The starting design was a 126-residue nanobody that sat with its CDR2 loop against a helix and the following loop of the target, an Actinomycetes polyketide cyclase/dehydrase/lipid transport protein (possibly one domain of it). All structures and binding outcomes here were computed, and none was measured. Numbering runs sequentially along each chain, without an antibody scheme.

Target sequence: MAVLNIHERSIPAQAEAVGELIDGLAGADDRLWPAPDWPRMRFDGPLAVGASGGHGPVRYQVVQYLPGRWVRFRFSAPRGFHGFHEFTVDPADGGSRLRHTIAMRLRGPARLTWPLAFRRLHDALLEEALDRAVRACGGAVATPARRSPYVRLLRLLVHR

Starting design: QVQLVESGGGLVQAGGSLRLSCAASGRTSTLRSMGWFRQAQGKEREFVATIGLFLGQKYYTNSVKGRFTISRDDATNTVYLQMNSLKPEDTAIYYCAAAKYFYGGSSYNEKYYDYWGQGTQVTVSS

In CDR2, the backbone from F54 to Q57 hydrogen-bonded to target E20, with further backbone bonds from this loop to target D29 and R31. Binder F54 and L55 lay along the helix, and Y59 reached the target's loop. R32 in CDR1 formed a salt bridge with target E16. From CDR3, Y101 rested on target P67, F102 on E20 and D23, and Y108 on P46.

The predicted binding call for Y108H was essentially no change. The CDR3 tyrosine had rested on target P46, whereas the smaller histidine only brushed it, suggesting that this contact contributed little. The starting design remained the running best.

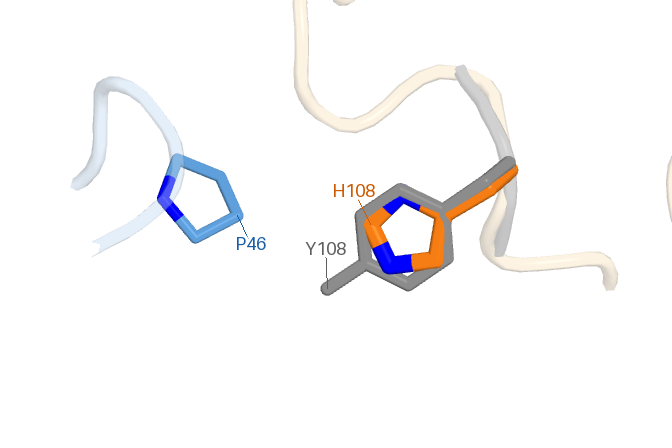
Y108H beside target P46, with the old side chain in gray, the new one in orange and target residues in blue. Dashes in these pictures mark polar contacts in a single prediction; the text follows the consensus of the predictions, so the two can differ.

Given G56D, Q57A and Y108L, the variant was expected to fall far short of the running best. D56 kept its backbone bond to target E20 but lost the one to R31. A57 gave up the glutamine's packing on target E20, D29 and R31, and L108 made no lasting contact. Binder L53 gained a backbone bond to E20, while Y59 lost its bond to target G24. The thinner CDR2 contacts may explain the drop, though no mutation was isolated.

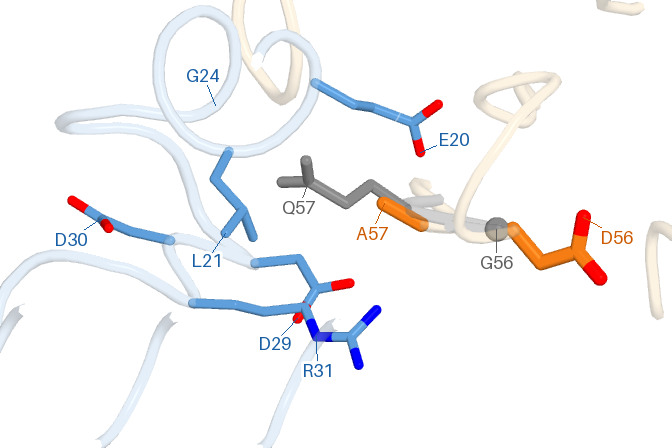
Q57A and G56D near target E20, D29 and R31.

After G52K, F102V and S106I, the binder showed a large predicted loss in affinity and could not be placed reliably on the target. G52 had grazed target E20, F102 had lain against E20 and D23, and S106 had skimmed P46 and L47. Lysine may have crowded CDR2, but without a dependable pose the cause stayed open.

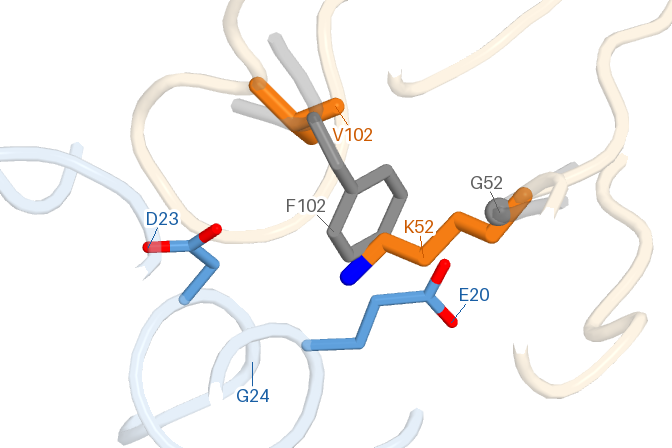
F102V and G52K with target E20, D23 and G24.

Y59W lowered the modelled affinity. The tyrosine had hydrogen-bonded to the backbone of target G24 and packed against G27 and A28. Tryptophan lay on G24 and G27 without that bond, so the larger ring appeared to suit this glycine-rich loop less well.

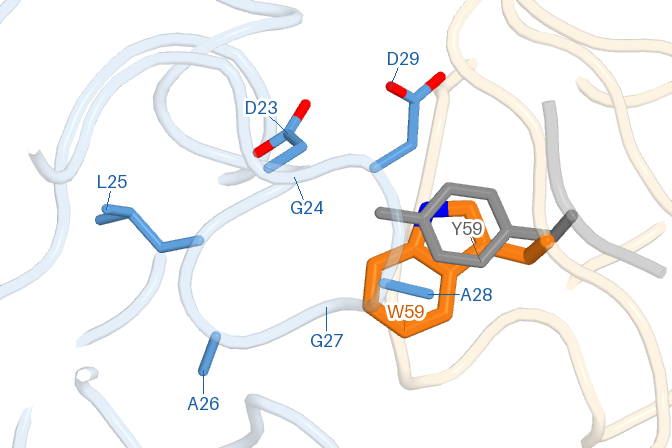
Y59W beside target G24, G27 and A28.

The computed call for F102N was about even with the running best. Phenylalanine's packing on target E20 and D23 gave way to light touches on those residues, Y65 and P67. Binder Q57 switched a hydrogen bond from the backbone of E20 to that of D29, and Y59 lost its bond to G24. Neither that bond nor the ring at 102 seemed essential.

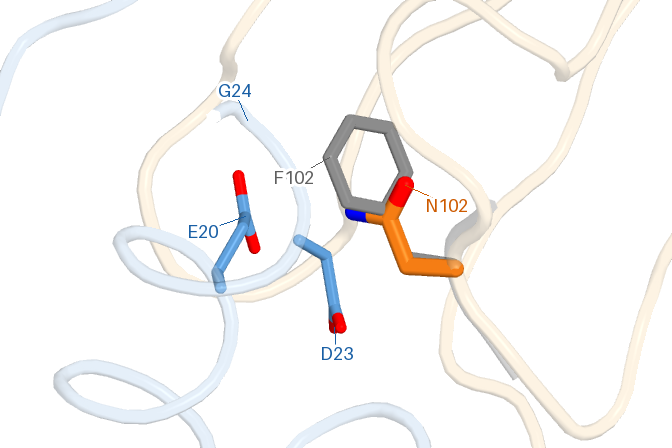
F102N with target E20, D23 and G24.

With Y59N, the variant was expected to surpass the running best. Asparagine barely reached target A28, giving up the tyrosine's packing and hydrogen bond, while G104 in the binder's CDR3 gained a backbone-to-backbone bond with target D23. Together with the tryptophan result, this suggested that less bulk at 59 let the binder settle more comfortably. Y59N was carried forward in the new running best.

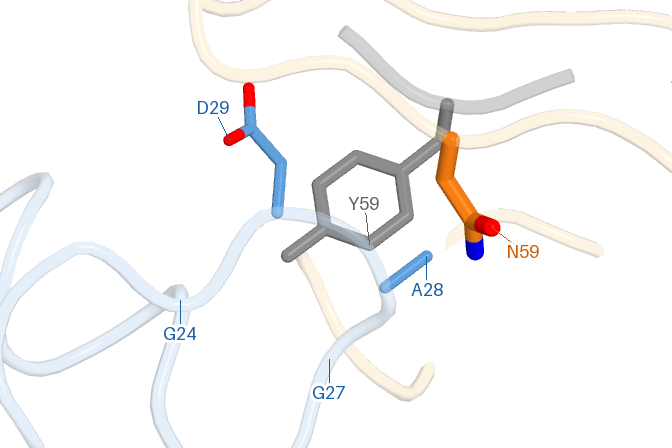
Y59N beside target G24, G27, A28 and D29.

After G52K, F54R and L55V, predicted affinity fell far below the running best, and no trustworthy pose emerged. Besides enlarging G52 next to target E20, these mutations put a charge where F54 had covered target E16 and A17, and shortened the leucine that had fitted against A17, E20, L21 and C137. Any of them could have disrupted CDR2.

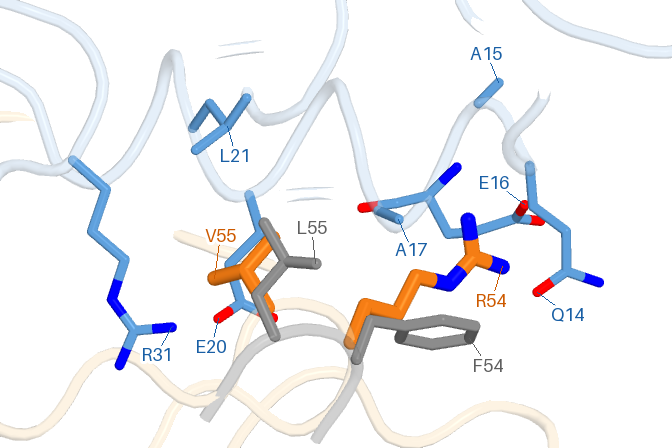
L55V and F54R, with the variant laid onto the earlier design's pose, near target E16, A17, E20 and L21.

G56R reduced the computed affinity. The glycine backbone had bonded to both target E20 and R31, but arginine kept only the bond to R31. Binder K58 no longer sat near the like-charged R31, yet that did not make up the loss. Since aspartate here had also come with a lost backbone bond, the turn probably relied on glycine's flexibility.

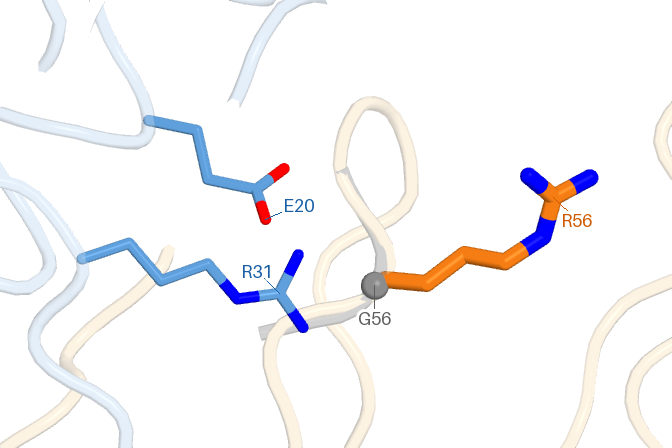
G56R with target E20 and R31.

The predicted call for G52R was a large loss. Where glycine had just grazed target E20, arginine formed a salt bridge with D29, and binder F54 gained packing on E20. However, R32 lost its packing on target E16, L55 its backbone bond to R31, and G56 its backbone bond to E20. A long side chain at 52 seemed to disturb its neighbors by more than a salt bridge could repay, which also fitted both G52K variants.

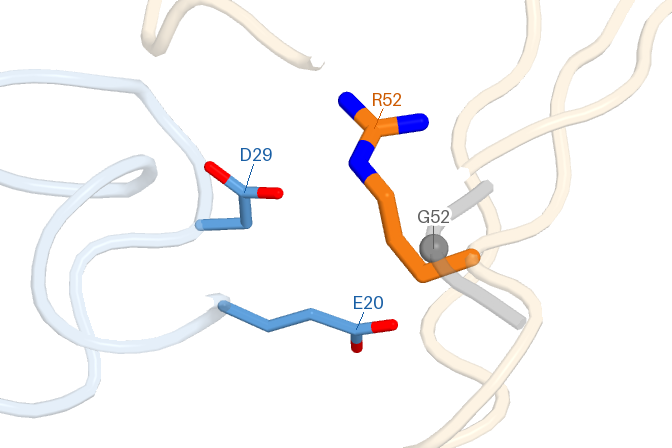
G52R with target E20 and D29.

Given F54Y, Q57T and S106A, the variant was expected to bind less well than the running best. Y54 kept the phenylalanine's contacts, and A106 still skimmed target P46. T57 hydrogen-bonded to target E20 but lost the glutamine's bond to that residue's backbone and its packing on R31. Binder G56 also lost its bond to R31, making position 57 the likeliest source of the decline.

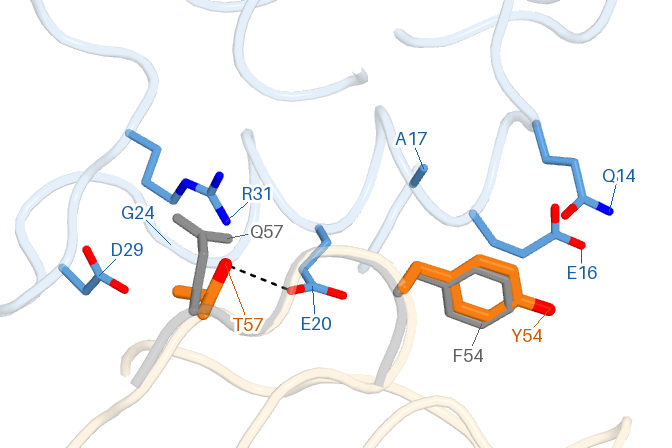
Q57T and F54Y near target E16, A17, E20, D29 and R31.

After R32Y, the binder showed a large loss in modelled affinity. Tyrosine packed on target E16 and E20 and hydrogen-bonded to D23, but the salt bridge to E16 was gone and the pose shifted. Binder L53 gained a bond to E20 and Y108 engaged target L47, while G56 lost its bond to R31 and Q57 loosened its hold on E20 and D29. The charge pair had apparently helped to position the whole binder.

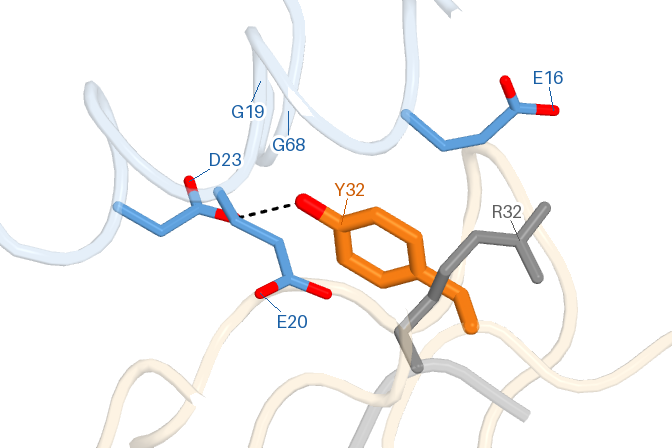
R32Y with target E16, E20 and D23.

Q57T alone lowered the predicted affinity. As before, threonine bonded to target E20 and packed on E20 and D29, but the packing on R31 and binder G56's bond to it disappeared. This mutation was therefore enough to produce a loss without F54Y or S106A, probably because the short, branched side chain could not reach R31.

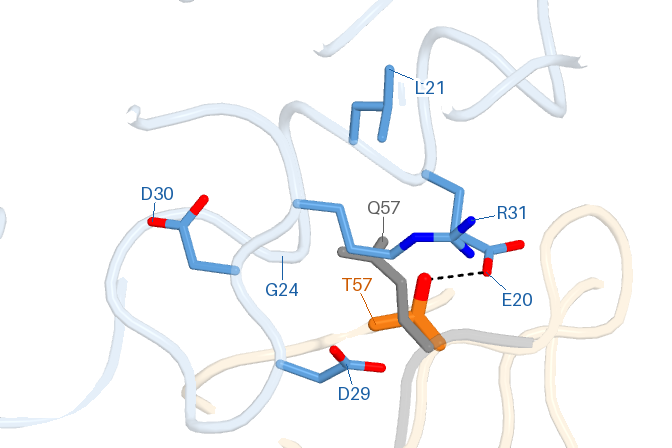
Q57T with target E20, D29 and R31.

The computed call for Q57L, A99S and Y101N was a gain. Leucine gave up the glutamine's side-chain hydrogen bond but kept the backbone bond to target E20 and the packing on E20, D29 and R31. Position 99 had no stable target contact before or after, and N101 rested on target P67 as the tyrosine had. Binder L53 gained a backbone bond to E20, while G104 lost its bond to D23. Leucine plausibly suited the aliphatic parts of the charged side chains around it, although the gain could not be assigned to one mutation. All three were carried forward in the new running best.

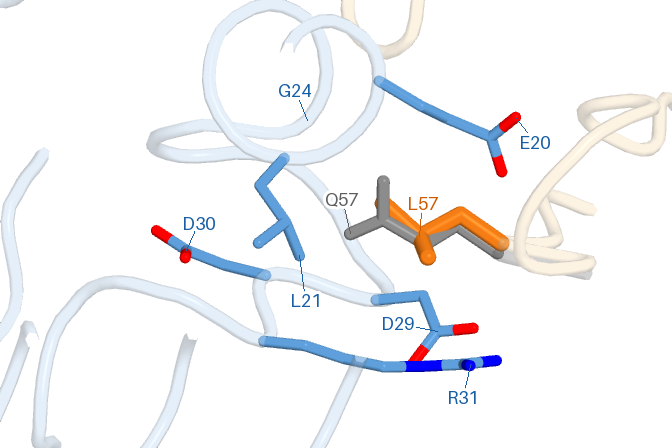
Q57L with target E20, D29 and R31.

Given L55F, N59T and F102Y, the variant was expected to fall far below the running best, and its placement on the target was unreliable. L55 had nestled against target A17, E20, L21 and C137, N59 had brushed A28, and F102 had covered E20 and D23. A rigid ring may have been too large for the leucine's site, but that remained a guess.

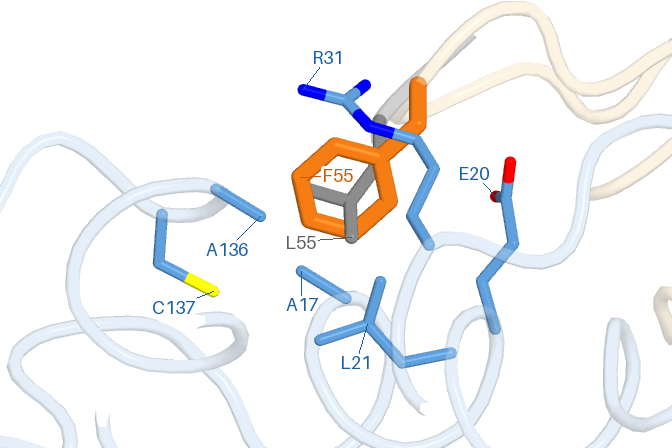
L55F with target A17, E20, L21 and C137.

After F54V, L57T and N59Y, predicted affinity dropped far beneath the running best. V54 kept target E16 and A17 but lost the ring's contact with Q14. T57 again lost the packing on R31, and the restored Y59 only skimmed G24, G27 and A28. The backbone bonds from binder L53 to E20 and from G56 to R31 also vanished. Threonine at 57 and tyrosine at 59 had each been disfavored in single comparisons, so both may have contributed.

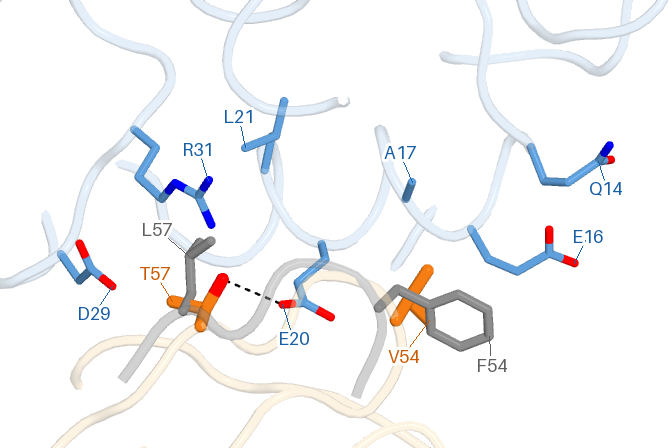
L57T and F54V near target Q14, E16, A17, E20 and R31.

The best design overall carried Q57L, Y59N, A99S and Y101N. It was predicted to bind far better than the starting design, with a confidently modelled interface.

Final design: QVQLVESGGGLVQAGGSLRLSCAASGRTSTLRSMGWFRQAQGKEREFVATIGLFLGLKNYTNSVKGRFTISRDDATNTVYLQMNSLKPEDTAIYYCAASKNFYGGSSYNEKYYDYWGQGTQVTVSS

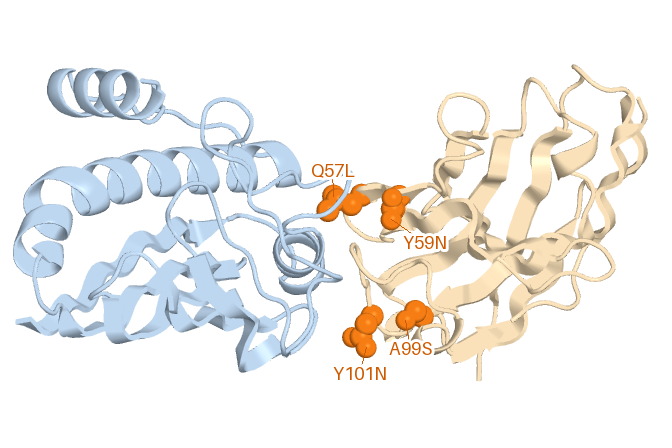
The whole final complex, with the target in pale blue, the binder in pale orange and the side chains that differ from the start as orange spheres.

The predictions favored a binder whose CDR2 backbone, from L53 to L57, wrapped target E20 and also bonded to R31, with R32 paired to target E16. They favored glycine at binder positions 52 and 56, a side chain at 57 long enough to reach R31, such as leucine or glutamine, and a small polar asparagine over an aromatic ring at 59. F54 and L55 supplied hydrophobic packing along the helix and are best kept, though they were only ever changed alongside other residues. CDR3 looked more tolerant, with little predicted effect from asparagine at 102 or histidine at 108. The changes to avoid were long basic side chains at 52 or 56, threonine at 57, tryptophan at 59 and loss of the charge at 32. New salt bridges or hydrogen bonds did not rescue predicted binding when they came at the expense of CDR2's backbone hold on E20 and R31.